# Fitting a nanobody to an actinomycete transcriptional regulator

The target is a transcriptional regulator from Actinomycetes, or possibly one domain of it. The binding site is mostly helical, with some contribution from loops, and the binder is a 120-residue nanobody.

Target sequence: MPRNRLAVHKARIERAVGRTRAAHAGEGYAVVRQALAEALEDEGAGRVVPQVVDHLAMQISTGRANDGGQQAP

Starting nanobody: QVQLQESGGGSVQAGGSLRLSCVASGSGVDIFAADWYRQAPGKQRELVAGINFDDRTTYGDFVKGRFTISRDNAKNTVYLQMDSLKPEDTAVYYCAAVILSPEVPEGLYWGHGTQVTVSS

Here is the predicted structure of the unmutated complex.
Amino acid sequence: MPRNRLAVHKARIERAVGRTRAAHAGEGYAVVRQALAEALEDEGAGRVVPQVVDHLAMQISTGRANDGGQQAP
Amino acid sequence: QVQLQESGGGSVQAGGSLRLSCVASGSGVDIFAADWYRQAPGKQRELVAGINFDDRTTYGDFVKGRFTISRDNAKNTVYLQMDSLKPEDTAVYYCAAVILSPEVPEGLYWGHGTQVTVSS
């Protein structure tokens, strides 16, 4: 991916993460992941690989299940 | 190809300190977000600390202010400063990172781990 397109791609992911955190931080993983996927699509970054979406959603939800325990669906 | 390499592990007495480093190597590498995890024998892997693109941080409850995650983007390096270490901190510590790069597939990458051993 060209470097200028990469910078646009990064900014889209950054905005999607920020929106999701503002609206859903600390909510269960399944809710956060769905919201993040929708925010990514809305920002034009709907093609982010699933493993990255999974991981970023886990980071956003961690504030409620951050002790190594499993978050509820 | 991207490689994450942890360093800074070792043996220390309780109350001591260690600083772990995780270096991302590869052409055009950019760390978007990173975490430290740990795993002791017979236990599940658990989140120690995370840092996002905007430097917001998250810590596992057991950390209780004793550890600090940070990073140096110019060096593609993530750090974990570990103070007031306890024997229960004994584990293999792993770095994980979301990498965005023109040169490699975006993805979640893991290091191979570094052993931390804390003696009473």

All structures and effects on binding described here come from computation, not experiment. Residues are numbered sequentially along each chain, without an antibody numbering scheme. Each candidate mutates the incumbent, the best nanobody so far, and is compared with it.

## Candidate 1

Does the D30→S variant bind the target less well than the starting design?

Prediction: No, about as well. In CDR1, D30 forms a salt bridge with target K10, whereas serine finds no lasting partner. The bridge appears dispensable, and the starting design remains the incumbent.

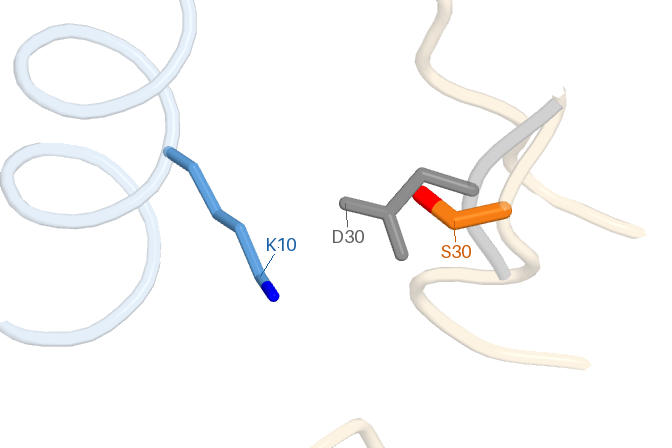
D30→S beside target K10, with the old side chain gray, the new one orange and target residues blue. Each close-up shows one of several predicted models, with close polar atoms joined by dashes; the text follows the consensus of the predictions, so the two can differ.

## Candidate 2

What is the expected affinity change for L108→F?

Prediction: An increase. This CDR3 leucine rests against target H55. Phenylalanine reaches both H55 and Q51, while binder E106 gains contact with target V52. The broad ring probably covers this helix surface more fully. The candidate becomes the incumbent.

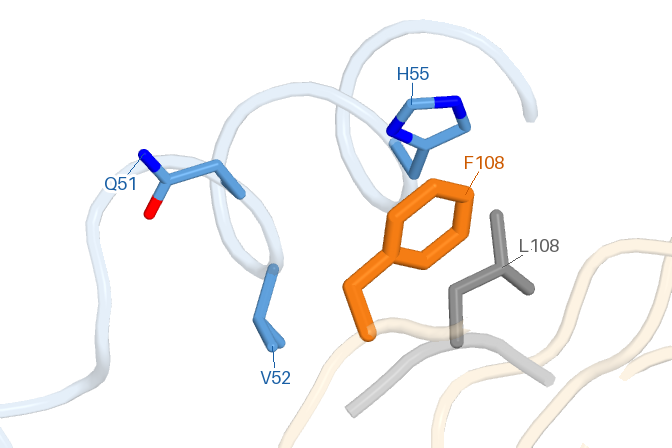
L108→F with target Q51, V52 and H55.

## Candidate 3

Does A33→F help or hurt?

Prediction: It hurts badly. The CDR1 alanine only grazes target L56 and Q59. The variant yields no reliable binding pose, so there are no new contacts to explain the result. It is set aside.

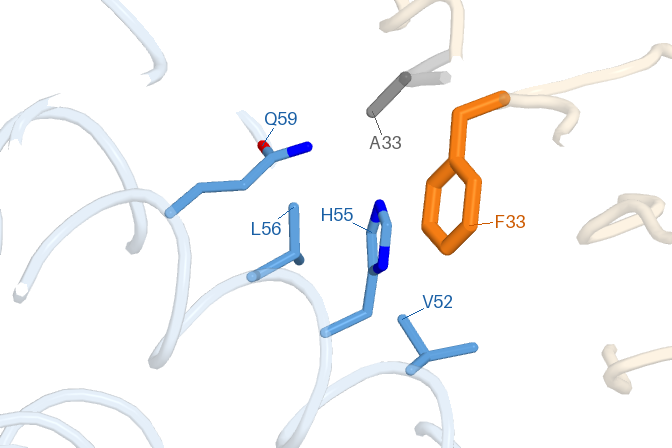
A33→F with target V52, H55, L56 and Q59.

## Candidate 4

Does A33→F/A34→S/D35→N raise, lower or preserve binding?

Prediction: It raises binding. The nanobody shifts, and F33 settles against target V52, H55 and L56. S34 keeps alanine's backbone hydrogen bond to target Q59. N35 keeps its bond to Q59 and adds one to the H55 backbone, plausibly because an amide can donate hydrogen bonds where a carboxylate cannot.

Binder framework residues Y37 and W110 gain contacts with target H55, while binder D30 loses its salt bridge and F32 leaves target L56. Since A33→F alone fares poorly, one or both neighboring mutations seem to accommodate the ring. All three carry forward.

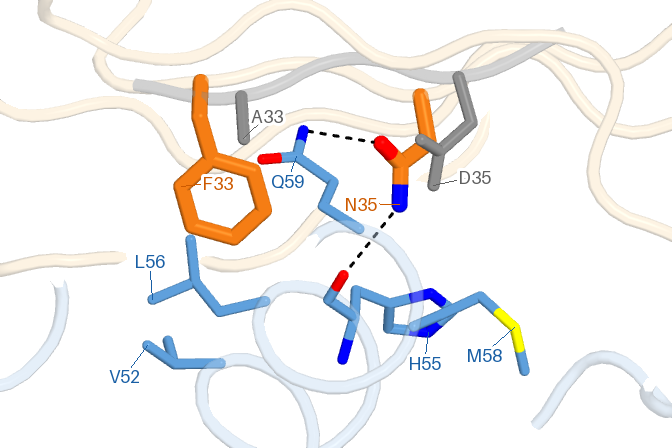
D35→N and A33→F with target V52, H55, L56, M58 and Q59.

## Candidate 5

Is F33→L/D54→R/V98→T predicted to bind more strongly?

Prediction: No, it appears comparable. In a shifted pose, L33 retains only target L56. In CDR2, position 54 trades a salt bridge with target R21 for one with E14 and touches P73. In CDR3, T98 meets target V52 as valine does. Binder N52 swaps its hydrogen bond from target Q59 to the P73 backbone. Gains and losses may cancel, and the incumbent stays.

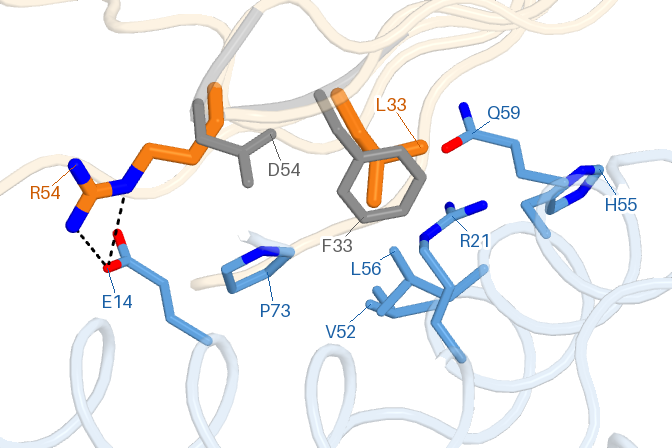
F33→L and D54→R with target E14, R21, V52, H55, L56 and P73.

## Candidate 6

Does F33→P/D54→R/T58→S bind less well than the incumbent?

Prediction: Yes, far less well. No dependable pose emerges. The mutations remove the ring against target V52, H55 and L56, the acid paired with R21, and a CDR2 threonine touching Q59. D54→R is tolerated in candidate 5, so proline, which constrains the backbone, is a reasonable but unproven suspect. None is kept.

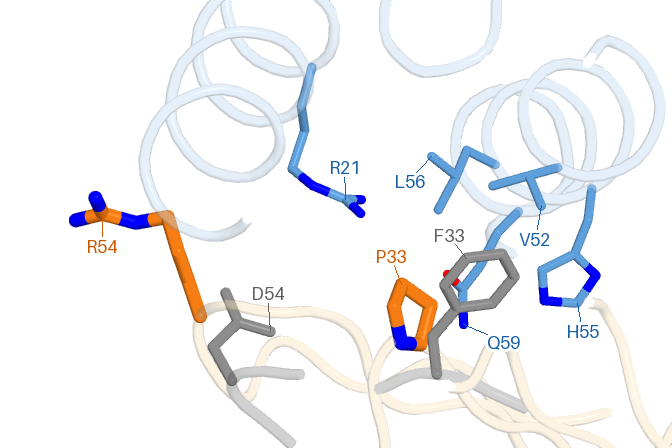
F33→P and D54→R with target R21, V52, H55, L56 and Q59.

## Candidate 7

How is affinity expected to change with F32→L/G50→A/L100→T?

Prediction: A large decrease. In the incumbent, F32 of CDR1 covers target K10, I13 and E14, L100 of CDR3 touches K10, and G50 of CDR2 skims Q59. Shrinking two hydrophobic side chains could weaken the packing, but the variant has no trustworthy pose and the three effects cannot be separated. It is dropped.

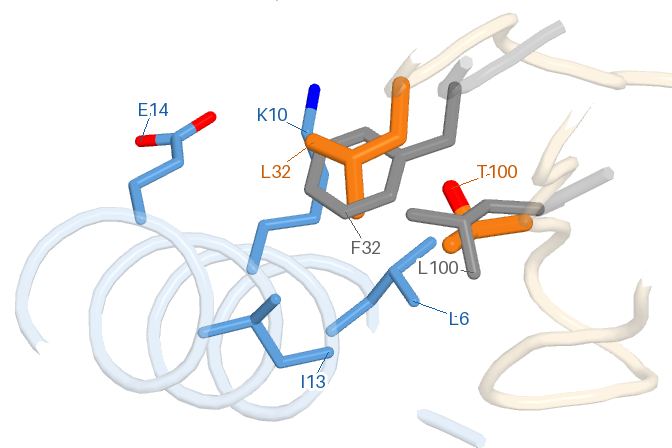
F32→L and L100→T with target L6, K10, I13 and E14.

## Candidate 8

Does F32→R help or hurt?

Prediction: It hurts greatly. Arginine forms a salt bridge with target E14, but gives up I13 and places a positive charge beside K10. Binder D30 regains its bridge to K10, yet that is not enough. The patch seems to prefer a nonpolar ring despite its charged residues, and F32 stays.

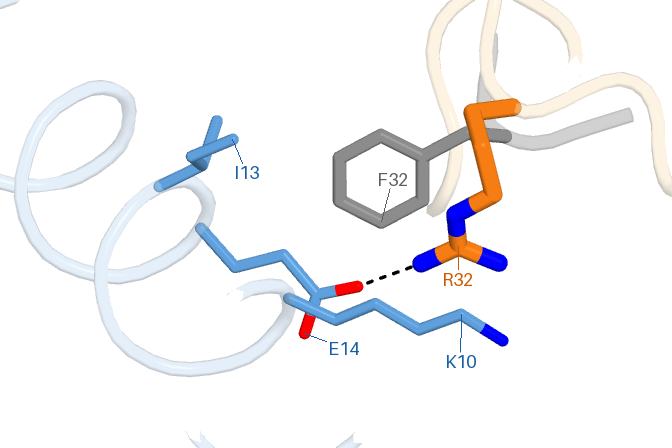
F32→R with target K10, I13 and E14.

## Candidate 9

Does F53→N raise, lower or preserve binding?

Prediction: It lowers binding sharply. This CDR2 ring lies on target E14 and V17. Asparagine hydrogen-bonds to E14 but abandons V17. Binder D54 and R56 also lose their contacts with target R21, and S34 its bond to Q59. The ring may therefore brace the surrounding interface, and it is retained.

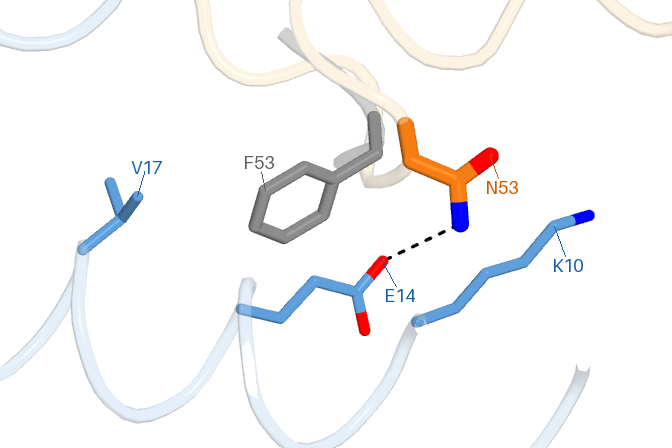
F53→N with target K10, E14 and V17.

## Candidate 10

Is F53→Y/E106→D predicted to bind more strongly?

Prediction: No, it appears much weaker. The pose moves, and Y53 touches target E14 without V17. In CDR3, the shorter D106 keeps the hydrogen bond to target H9 but loses V48 and the V49 backbone. Binder F33, S34 and N35 each lose a contact too. Either mutation could be responsible, and neither is kept.

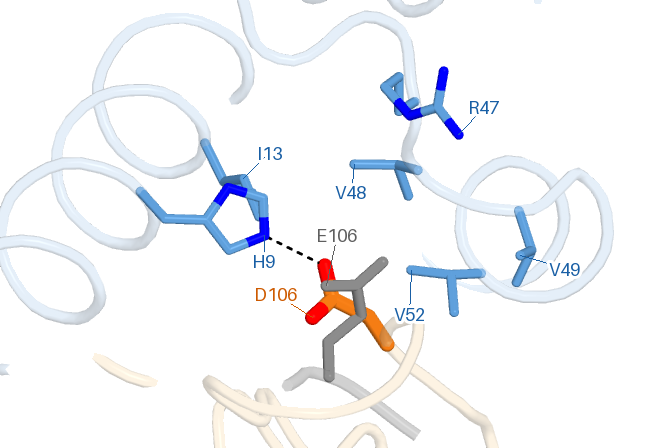
E106→D with target H9, V48, V49 and V52.

## Candidate 11

Does N35→S/I51→H/F108→Q bind less well than the incumbent?

Prediction: Yes, by a wide margin. S35 hydrogen-bonds to target H55 but loses asparagine's bonds to Q59 and the H55 backbone. Position 51 in CDR2 hardly meets Q59 either way. Q108 still touches target Q51 and H55, even adding a hydrogen bond, but binder Y37 lets go of H55 and F33 leaves V52. The network around H55 seems disrupted, and the incumbent stands.

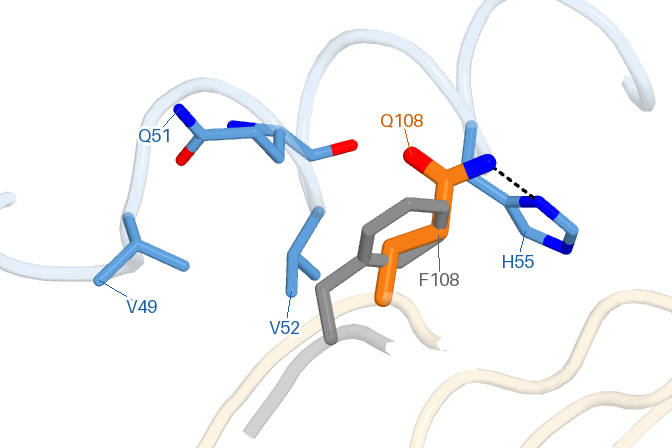
F108→Q with target V49, Q51, V52 and H55.

## Candidate 12

What is the expected affinity change for E106→W?

Prediction: A steep decrease. Tryptophan lies against target H9, K10 and I13, giving up glutamate's contact with V48 and its hydrogen bonds to H9 and the V49 backbone. Added bulk apparently cannot replace these interactions, so E106 stays.

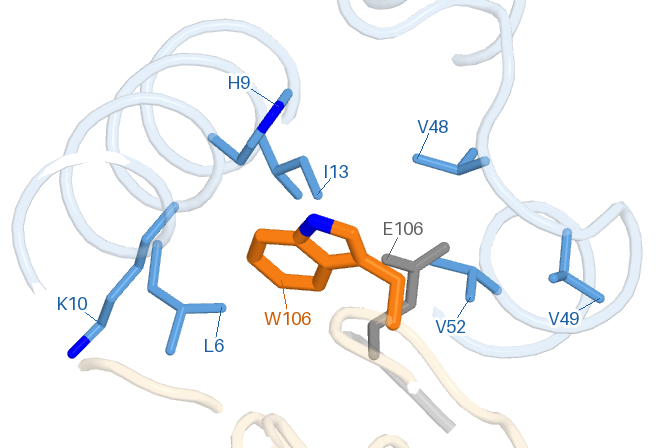
E106→W with target H9, K10, I13, V48 and V49.

## Candidate 13

Does F33→W help or hurt?

Prediction: It hurts severely. The larger ring keeps target H55 and L56 but exchanges V52 for Q59, and the pose shifts. Binder S34 and N35 lose their hydrogen bonds to the target helix, while Y37 gains contacts with target N66 and D67. Tryptophan probably pushes CDR1 out of place, and it is rejected.

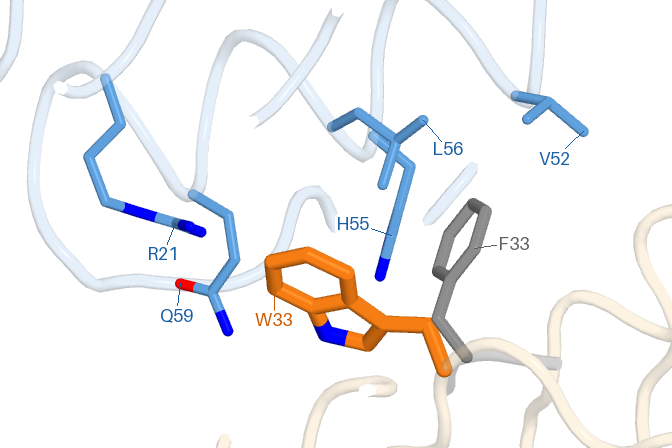
F33→W with target V52, H55, L56 and Q59.

## Candidate 14

Does N35→S/S101→G/F108→M raise, lower or preserve binding?

Prediction: It lowers binding greatly. S35 again bonds only to target H55, M108 keeps H55 but loses Q51, and position 101 in CDR3 scarcely reaches L6 before or after. Binder F33, S34 and L47 also lose contacts. As in candidate 11, positions 35 and 108 change together, so neither can be blamed alone. The incumbent stays.

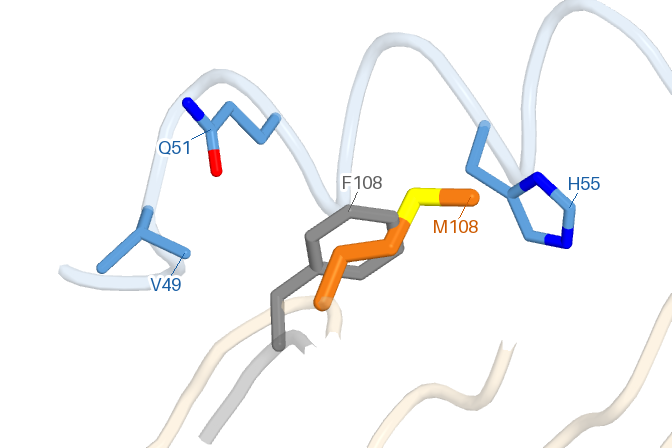
F108→M with target V49, Q51 and H55.

## Candidate 15

Is F33→M predicted to bind more strongly?

Prediction: No, it appears weaker. Methionine touches target H55, L56 and Q59 but misses V52. Its flexible chain may fit this spot less snugly than phenylalanine, which is retained.

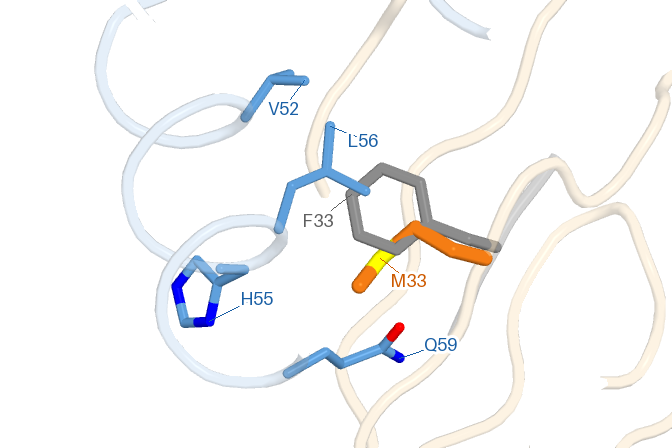
F33→M with target V52, H55, L56 and Q59.

## Candidate 16

Does R56→W/V98→F bind less well than the incumbent?

Prediction: No, it binds better. In CDR2, R56 sits against target R21, pairing two positive charges. Tryptophan removes that pairing and spreads across target R21, Q59, I60, G63 and G69. F98 keeps target V52 and adds I13, spanning two helices.

As the pose shifts, binder T58 gains a bond to the target T62 backbone, while binder E106 loses V48 and V49 but keeps H9. Reduced repulsion and fuller packing could both contribute, though neither mutation is tested alone. Both carry forward.

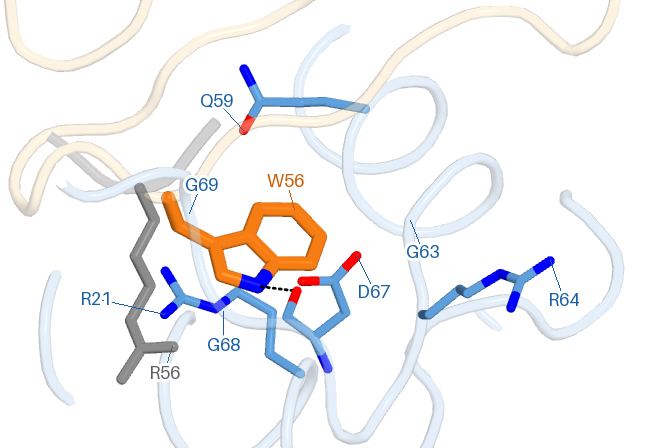
R56→W with target R21, Q59, G63 and G69.

## What the predictions favor

The overall best is candidate 16, which carries A33→F/A34→S/D35→N/R56→W/V98→F/L108→F. It has a confidently modelled interface and is predicted to bind far better than the starting design.

Final nanobody: QVQLQESGGGSVQAGGSLRLSCVASGSGVDIFFSNWYRQAPGKQRELVAGINFDDWTTYGDFVKGRFTISRDNAKNTVYLQMDSLKPEDTAVYYCAAFILSPEVPEGFYWGHGTQVTVSS

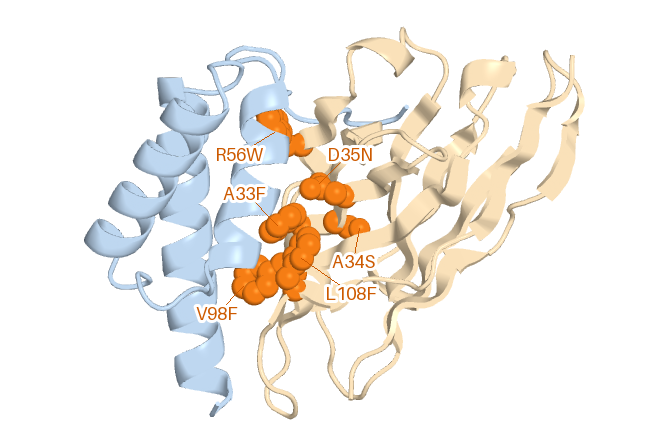
The final complex, with the target pale blue, the nanobody pale orange and side chains that differ from the start as orange spheres.

The predictions favor aromatic coverage of the target's helices. Binder F32 covers target K10, I13 and E14, binder F53 covers E14 and V17, and binder F108 meets Q51, V52 and H55. Binder F33 fits against target V52, H55 and L56, with its benefit seen only alongside S34 and N35. Binder W56 and F98, supported as a pair, extend the coverage around target R21 and between I13 and V52.

Polar groups belong where they have well-placed partners: binder N35 and Y37 around target H55 and Q59, and binder E106 at target H9. Salt bridges look more negotiable, since the one from binder D30 comes and goes in better and worse candidates alike.

The predictions argue against trading the rings at binder positions 32 and 53 for charged or polar side chains, replacing F33 with tryptophan or methionine, and putting tryptophan at 106. A new hydrogen bond or salt bridge does not appear to repay the loss of well-fitted packing on this target.